# Lab notebook: a nanobody against bacteriocin-protection protein

Target, bacteriocin-protection protein (possibly one domain of it): MEIGKTIWFKSRKDFRKWLQKNNNRKEYLWLGFYKRHIKKTGILYPEAVEEALCFGWIDGILKRIDDQKHVIRFSPRRPKSVWSPHNINRVKKLIKQKKMRKASRQIIPQPILKKLEK

Parent nanobody at the outset: QVQLVETGGGLVQAGGSLRLSCAASGRDSDFMYMAWFRQAPGTEREFVALISLDGYTYYADSVKGRFVISRDNDKNMAYLQMNSLKSEDTAIYYCGAANYSYNGGSTKESRYEYWGQGTQVTVSS

Backbone model:
Amino acid sequence: MEIGKTIWFKSRKDFRKWLQKNNNRKEYLWLGFYKRHIKKTGILYPEAVEEALCFGWIDGILKRIDDQKHVIRFSPRRPKSVWSPHNINRVKKLIKQKKMRKASRQIIPQPILKKLEK
Amino acid sequence: QVQLVETGGGLVQAGGSLRLSCAASGRDSDFMYMAWFRQAPGTEREFVALISLDGYTYYADSVKGRFVISRDNDKNMAYLQMNSLKSEDTAIYYCGAANYSYNGGSTKESRYEYWGQGTQVTVSS
Repeated sequence: MEIGKTIWFKSRKDFRKWLQKNNNRKEYLWLGFYKRHIKKTGILYPEAVEEALCFGWIDGILKRIDDQKHVIRFSPRRPKSVWSPHNINRVKKLIKQKKMRKASRQIIPQPILKKLEK
Repeated sequence: QVQLVETGGGLVQAGGSLRLSCAASGRDSDFMYMAWFRQAPGTEREFVALISLDGYTYYADSVKGRFVISRDNDKNMAYLQMNSLKSEDTAIYYCGAANYSYNGGSTKESRYEYWGQGTQVTVSS
């Protein structure tokens, strides 16, 4: 899979703005990240995943750029996609924080909804 | 090239403890997920525990409350503290790692790209 359109967001707020505009218009976006040991400003991976989940998007494949940088593909969650334990935990937290959009909550499959209630 | 090396296996009495270590080296060793799997003779490799780069942990039901996974990201190390060991814990323990967050968040072995050679843990009664 080739790296497509890439954006290096300064903050989670900027990525949230992009998602508000584009979550139902775009099929994917590659996000740029610095590796953990590189002390640069910009959106952090956990922040990006949380914002994506709020809009029904998920992270996917990671590609290395160089010793300092990598990119991760984000896209809408497909209806039959597997829910990882980590993302279930993240969504549970986001619901408690009232950060999940109503539309994104409404498309969660019933088996996953039961796990979120625990 | 990525290399994973497990250490810390051995023979231990039931009720005892062991600590496994997994050293990761190589150019792309900044993994989103590291995990432990185990395989007893005649069985498929089964999930034990995972840890994410930001510290999220998840355990198989059979080890929850007895095993603790941790990592030291500065040293590229993952650890499995195994307490209250049972004979059923006897297996070869494998360290797995993944750069892909989607893959690394799974309890399926097929979601992990890199593997160590394993270390034997034997629990005697």

Everything below, structures and outcomes alike, is computed; none of it has been measured at the bench. Nanobody residues are numbered sequentially along the chain shown.

The site on the target combines a strand running through Ile58, Asp59, Gly60, Ile61 and Leu62, a loop from Arg77 to Ser84, and a helix that includes His86, Asn89 and Arg90. Tyr45 and Pro46 sit nearby, as do several basic residues: Lys35, Arg36 and Arg64. In the modelled parent, CDR1 brings Asp28 to Arg64, Asp30 to Arg36 and Tyr33 to His86. CDR2 lays Tyr56 and Tyr58 along Pro85, with Asp54 against Pro46. CDR3 places Tyr100 on Ile61 and Ser101 beside Tyr45 and Asp59.

Each mutant is compared with the parent sequence of the moment, which changes only when a mutant is predicted to be better.

## Tyrosine 56 to glutamine, tyrosine 58 to glutamic acid, serine 101 to histidine

On this prediction, the three substitutions together make binding weaker, and the parent sequence stays. In the parent, Tyr56 hydrogen-bonds to the backbone of Pro85 and covers Pro85, His86 and Asn89; Tyr58 also lies on Pro85; Ser101 touches Tyr45 and hydrogen-bonds to Asp59. The model does not place the mutant reliably, so its new contacts are unknown. Losing two aromatic rings may contribute, but nothing here separates the three changes.

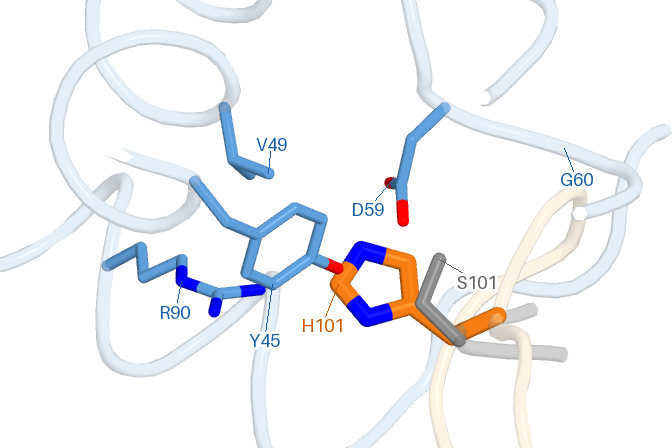
Close-up of serine 101 to histidine laid onto the earlier design's pose, with the old side chain gray, the new one orange, and target residues Tyr45, Val49, Asp59, Gly60 and Arg90 blue. Each close-up shows one of several predicted models, with close polar atoms joined by dashes; the description keeps to bonds found in a majority of the models.

## Tyrosine 102 to histidine

Computationally, the binder carrying histidine 102 binds comparably to the parent sequence, which is kept. Tyr102, in CDR3, only grazes Ile58, Asp59, Gly60 and Val82 on the target, and His102 makes no lasting contact at all. Elsewhere, the binder's Asp30 forms a salt bridge with Lys35, and Ser101 pairs backbone to backbone with Gly60. The likely reading is that a side chain contributing so little can be exchanged at little cost.

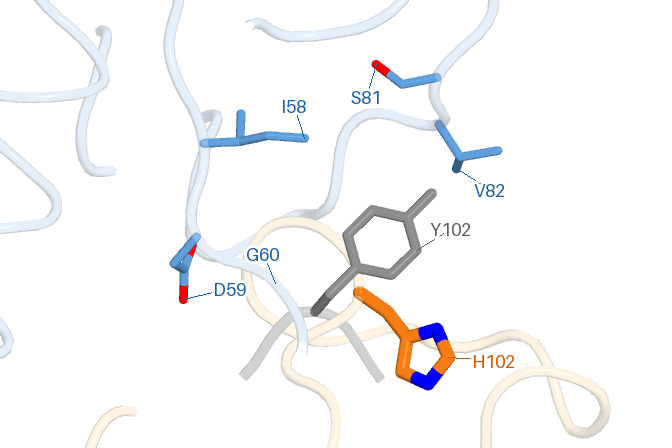
Close-up of tyrosine 102 to histidine, with target residues Ile58, Asp59, Gly60, Ser81 and Val82.

## Tyrosine 33 to tryptophan, aspartic acid 54 to arginine, arginine 111 to glycine

Within the binder, this triple change is predicted to decrease affinity for the target by a large margin, and it is not carried forward. The parent's Tyr33 stacks against His86 and hydrogen-bonds to it, Asp54 sits against Pro46, and Arg111 makes only slight contact with Val82. No trustworthy placement emerges for the mutant. One plausible factor is charge: arginine 54 puts a positive group into a region that already holds the target's Arg36 and Arg90. The blame cannot be assigned to one substitution, however.

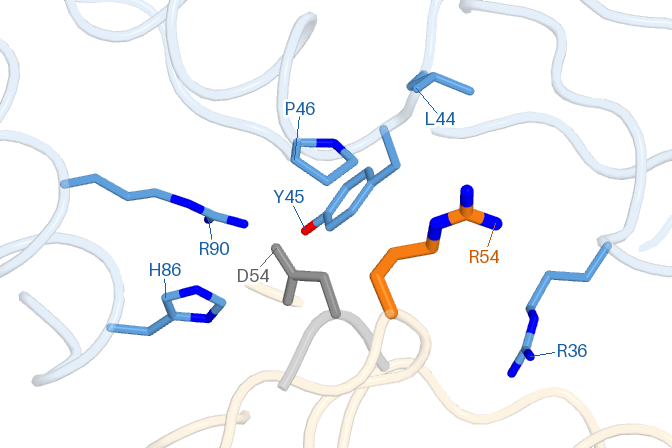
Close-up of aspartic acid 54 to arginine, with target residues Arg36, Leu44, Tyr45, Pro46, His86 and Arg90.

## Aspartic acid 30 to asparagine

Let's talk about asparagine 30: it is predicted to hurt binding to the target, so the parent sequence stands. Asp30, in CDR1, holds a salt bridge with Arg36. Asn30 has no charge to offer and merely brushes Lys35. The binder's Asn73 also loses its contact with Arg36, while Tyr56 picks up a hydrogen bond to the backbone of His86. The simplest inference is that a negative charge is worth having beside these basic residues.

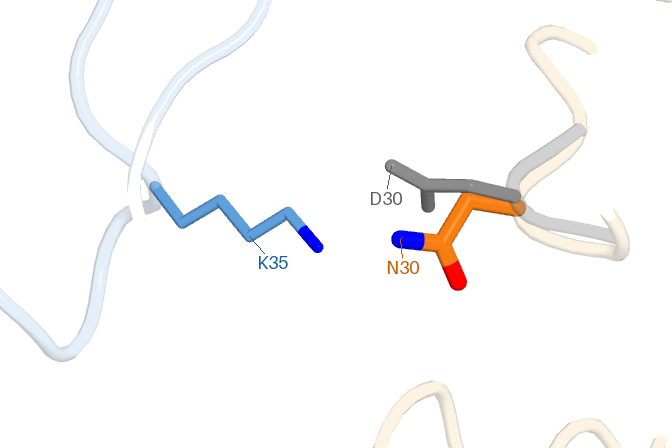
Close-up of aspartic acid 30 to asparagine, the old binder laid onto the new pose, with target residue Lys35.

## Tyrosine 100 to phenylalanine

The model suggests that phenylalanine 100 leaves affinity for the target where it was, and the parent sequence is unchanged. Tyr100, in CDR3, rests on Ile61; Phe100 does the same and also reaches Gly60. The binder's Asn103 gains contact with Arg77. The only group removed is the tyrosine hydroxyl, which had no recorded bond to the target, so its loss plausibly matters little.

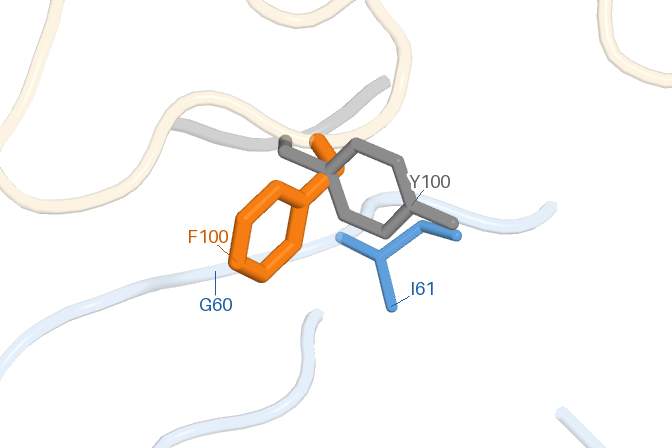
Close-up of tyrosine 100 to phenylalanine, the old binder laid onto the new pose, with target residues Gly60 and Ile61.

## Tyrosine 56 to glutamic acid

The glutamic acid 56 mutant is predicted to engage the target less strongly than the parent sequence does, and it is set aside. Glu56 makes respectable contacts: a hydrogen bond to His86, packing against the same residue, and a salt bridge with Arg90. What disappears is Tyr56's hold on Pro85 and Asn89. Asp30 gains a salt bridge with Lys35, and two new backbone hydrogen bonds form, from Ser101 to Gly60 and from Gly105 to Ser84. Even so, the prediction falls, which suggests that the broad aromatic surface is worth more here than the added charge pair.

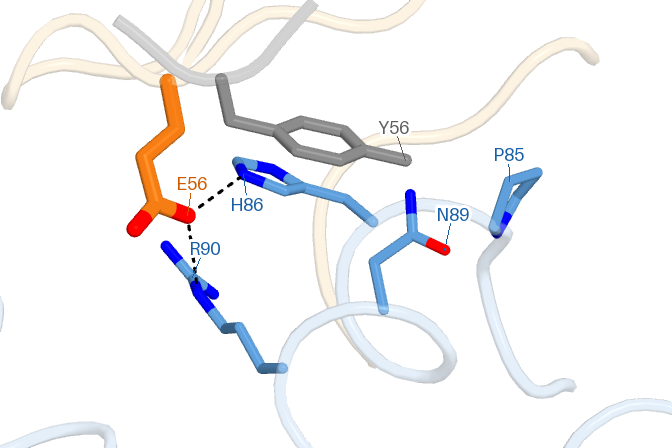
Close-up of tyrosine 56 to glutamic acid, with target residues Pro85, His86, Asn89 and Arg90.

## Aspartic acid 28 to tyrosine

On this prediction, tyrosine 28 makes binding no different, and the parent sequence remains. Asp28, in CDR1, forms a salt bridge with Arg64. Tyr28 gives that up but lies against the same arginine. An aromatic ring can pair well with an arginine side chain, so one kind of contact may simply stand in for the other.

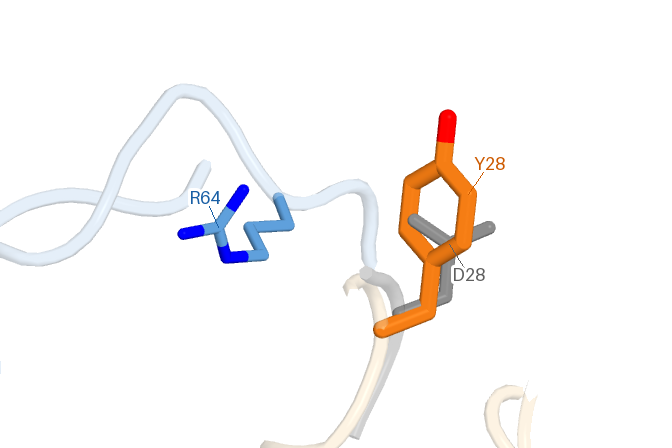
Close-up of aspartic acid 28 to tyrosine, the old binder laid onto the new pose, with target residue Arg64.

## Aspartic acid 54 to glycine

Computationally, the binder carrying glycine 54 binds unfavorably compared with the parent sequence, which is retained. Asp54, in CDR2, touches Pro46. The mutant's own placement is uncertain, but glycine has no side chain with which to replace that contact, and it also removes a negative charge from a basic neighborhood. Either loss could account for the result.

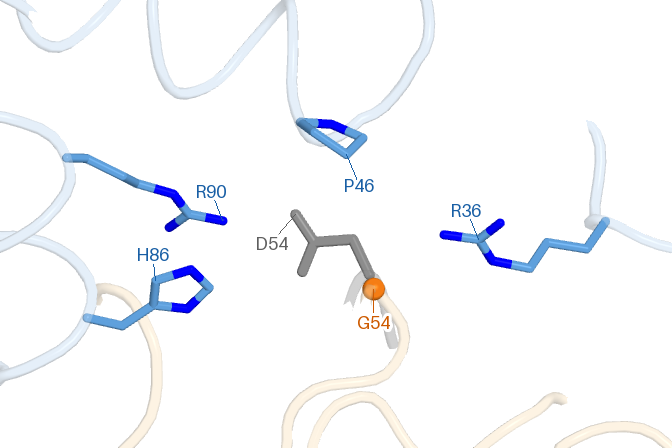
Close-up of aspartic acid 54 to glycine, with target residues Arg36, Pro46, His86 and Arg90.

## Tyrosine 58 to glutamine

Within the binder, glutamine 58 is predicted to increase affinity for the target, and this mutant becomes the parent sequence. The contacts do not make the reason obvious. Tyr58 lies on Pro85, whereas Gln58 scarcely meets it. Tyr56 loses its hydrogen bond to the backbone of Pro85 and its contact with Asn89, and Asn73 leaves Arg36. In return, Leu53 reaches Tyr45, and Ser101 pairs backbone to backbone with Gly60. Perhaps the smaller, polar side chain lets the neighboring loops settle better, but that is conjecture.

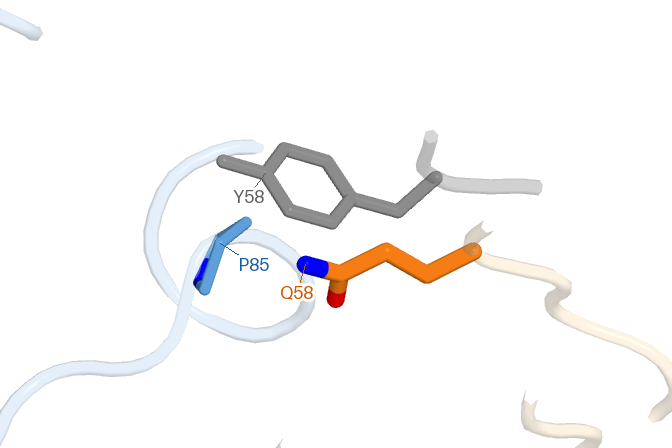
Close-up of tyrosine 58 to glutamine, with target residue Pro85.

## Asparagine 99 to glutamine

Let's talk about glutamine 99: it is predicted to help binding to the target, and it joins Gln58 in the parent sequence. Asn99, in CDR3, touches Ile61 and pairs backbone to backbone with Leu62, and Gln99 keeps both contacts. The differences lie elsewhere. Leu53 now meets Leu62 and His70, while Ser101 gives up its hydrogen bond to Asp59. The added nonpolar contact made by Leu53 may explain part of the gain.

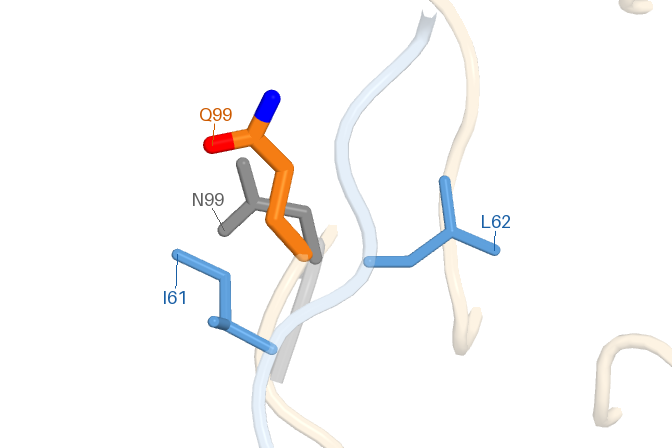
Close-up of asparagine 99 to glutamine, with target residues Ile61 and Leu62.

## Tyrosine 100 to arginine

The model suggests that arginine 100 leaves affinity for the target where it was, so the substitution is not adopted. Like Tyr100, Arg100 lies against Ile61, and Asn103 gains a backbone-to-backbone hydrogen bond with Ser84. Arginine's long side chain is largely hydrocarbon, which probably lets it cover an isoleucine about as well as a ring does.

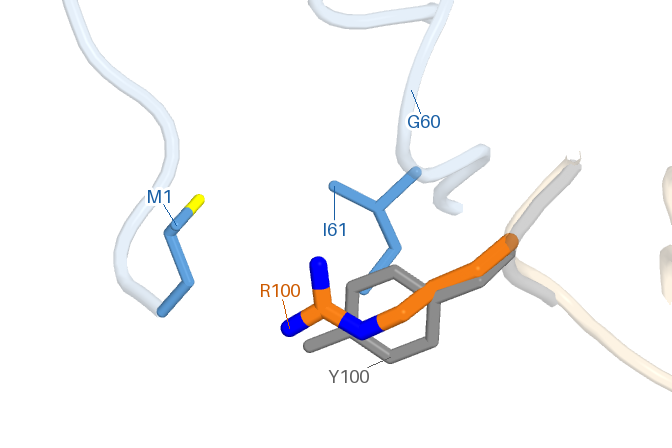
Close-up of tyrosine 100 to arginine, with target residues Met1, Gly60 and Ile61.

## Alanine 98 to threonine

The threonine 98 mutant is predicted to engage the target as strongly as the parent sequence does, and the parent is kept. Neither Ala98 nor Thr98 has a lasting contact with the target. Gln99 next door loses its touch on Ile61, apparently without consequence. A position that does not meet the target plausibly has little say in binding.

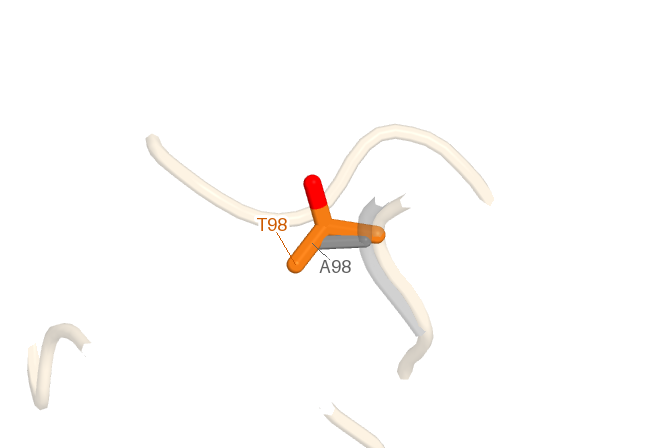
Close-up of alanine 98 to threonine, where no target residue is close enough to be drawn.

## Methionine 32 to leucine, tyrosine 100 to arginine, asparagine 103 to aspartic acid

On this prediction, the three substitutions together make binding stronger, and all three enter the parent sequence. Met32 touches Tyr45, Leu62 and Ile72; Leu32 keeps the first two and exchanges Ile72 for Ile61. Arg100 stays on Ile61. Asn103 already hydrogen-bonds to Arg77, Ser81 and Asn87. Asp103 keeps the bonds to Ser81 and Asn87 and forms a salt bridge with Arg77, a natural match of opposite charges. Arginine 100 alone, tried on this same parent, changes nothing noticeable, so the gain more likely involves leucine 32, aspartic acid 103 or the combination.

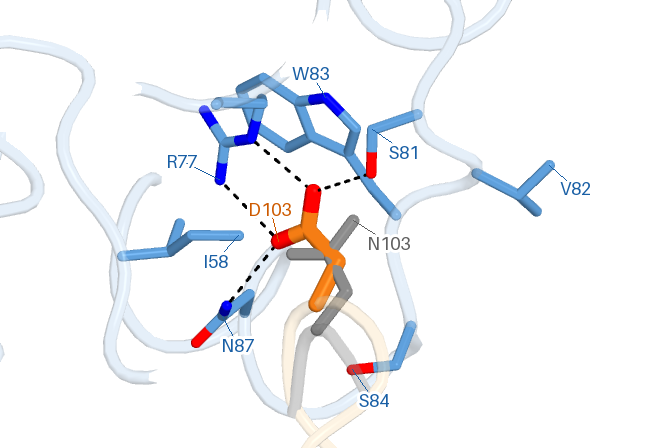
Close-up of asparagine 103 to aspartic acid, with target residues Ile58, Arg77, Ser81, Val82, Trp83, Ser84 and Asn87.

## Tyrosine 33 to glycine, glycine 105 to arginine, serine 106 to glycine

Computationally, the binder carrying these three substitutions binds unfavorably compared with the parent sequence, which stays in place. Tyr33's hydrogen bond and packing with His86 vanish, since glycine has no side chain to supply them. Arg105 gains contact with Val82, and position 106 is idle before and after. Asp103 adds hydrogen bonds to Ser84 but loses one to Ser81 and its packing against Arg77. The loss of Tyr33 is a reasonable suspect, though not an isolated one.

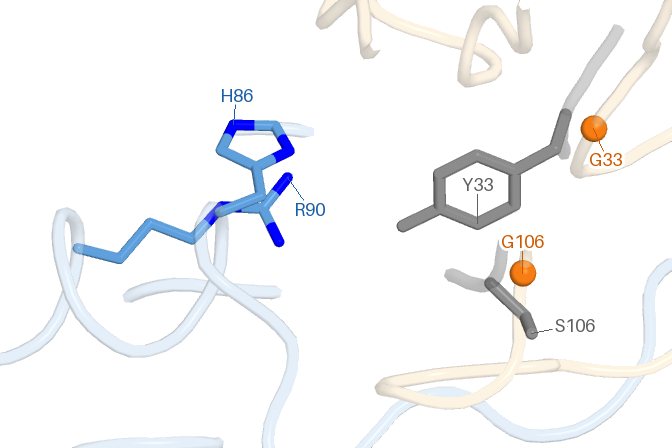
Close-up of tyrosine 33 to glycine and serine 106 to glycine, with target residues His86 and Arg90.

## Serine 29 to valine, tyrosine 56 to glutamic acid, serine 101 to alanine

Within the binder, this triple change is predicted to decrease affinity for the target sharply, and it is dropped. The edited positions themselves hardly show why. Glu56 still lies against His86, Ala101 keeps every contact of Ser101 with Asp59 and Gly60, and Val29 loses only a faint touch on Arg64. Farther off, Asp74 loses its hydrogen bond to His37, and Asp30 its contact with Arg64. Glutamic acid 56 is also unfavorable alone in an earlier parent, so it may contribute, but the contacts do not explain so large a drop.

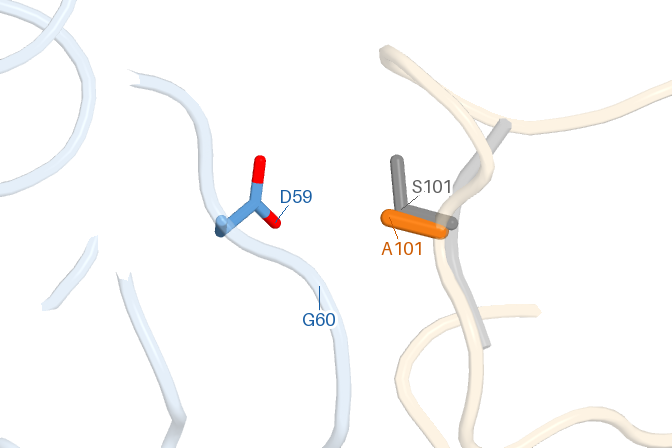
Close-up of serine 101 to alanine, with target residues Asp59 and Gly60.

## Serine 101 to asparagine

Let's talk about asparagine 101: it is predicted to hurt binding to the target, and serine remains. Asn101 keeps Ser101's contacts with Asp59 and Gly60 and even adds hydrogen bonds to Asp59. Meanwhile, Tyr33 loses its packing against His86, and Asp103 loses its packing against Arg77 and a backbone hydrogen bond to Asn87. The bulkier side chain may gain locally while disturbing better contacts around it.

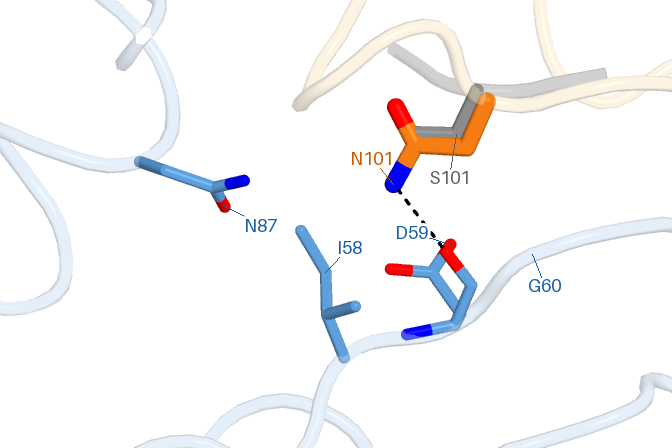
Close-up of serine 101 to asparagine, with target residues Ile58, Asp59, Gly60 and Asn87.

## Arginine 27 to glutamine, leucine 53 to phenylalanine, aspartic acid 54 to glutamic acid

The model suggests that these three substitutions leave affinity for the target lower than before, and the parent sequence is kept. Glu54 preserves all of Asp54's contacts: Tyr45, Pro46 and the salt bridge with Arg90. Arg27's backbone hydrogen bond to Arg64 is lost, and Phe53 moves from Tyr45 to His70. Ser101 trades its packing on Asp59 and Gly60 for hydrogen bonds to Asp59. With its charge and contacts intact, position 54 seems the less likely culprit, but the three are not separated.

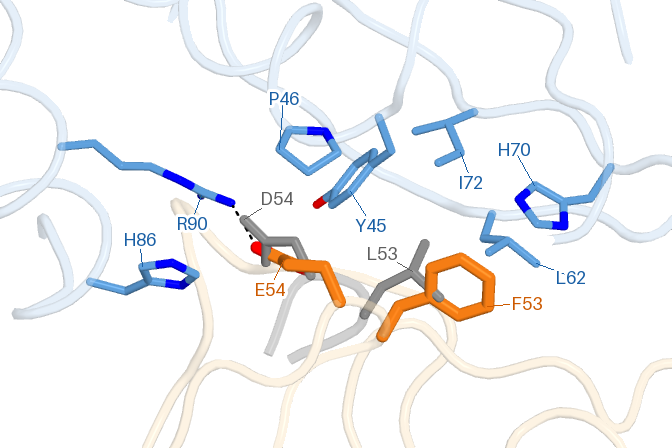
Close-up of aspartic acid 54 to glutamic acid and leucine 53 to phenylalanine, with target residues Tyr45, Pro46, Leu62, His70, Ile72, His86 and Arg90.

## The final design

The overall best is the parent sequence carrying Leu32, Gln58, Gln99, Arg100 and Asp103, predicted to bind far better than the starting nanobody.

Final nanobody: QVQLVETGGGLVQAGGSLRLSCAASGRDSDFLYMAWFRQAPGTEREFVALISLDGYTQYADSVKGRFVISRDNDKNMAYLQMNSLKSEDTAIYYCGAAQRSYDGGSTKESRYEYWGQGTQVTVSS

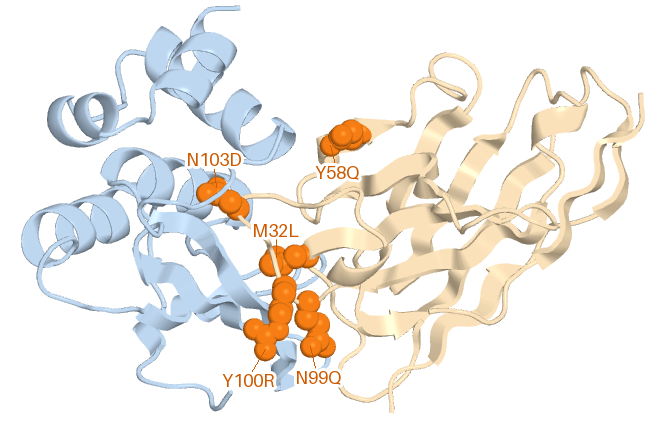
The whole final complex, with the target pale blue, the binder pale orange, and the side chains that differ from the start shown as orange spheres.

## What this target wants from a binder

The predictions favor acidic side chains facing the target's basic residues. Asp30 serves Lys35 or Arg36, and replacing it with asparagine costs affinity. Asp54 reaches Arg90 in the final model; glycine there is worse, and arginine appears in a far worse combination. Asp103 pairs with Arg77 in a winning combination. Charge is not a universal remedy, though: Asp28 can become tyrosine without loss, and glutamic acid at position 56 is unfavorable despite its salt bridge.

They also favor aromatic residues beside His86. Tyr56 is supported by a single substitution, Tyr33 only by combinations. Position 58, by contrast, does better with glutamine than with tyrosine.

Against Tyr45, Ile61 and Leu62, nonpolar contact suits the site, with leucine 32 part of a winning set. Position 100 accepts tyrosine, phenylalanine or arginine, all of which cover Ile61. Glutamine suits position 99, and the small serine at 101 is preferred to asparagine. Positions 98 and 102 look tolerant.

What to avoid, on these predictions, is removing the acidic group at 30 or 54, giving up the aromatic ring at 56, or enlarging residue 101 for the sake of extra hydrogen bonds. A new contact helps only if the surrounding ones survive it.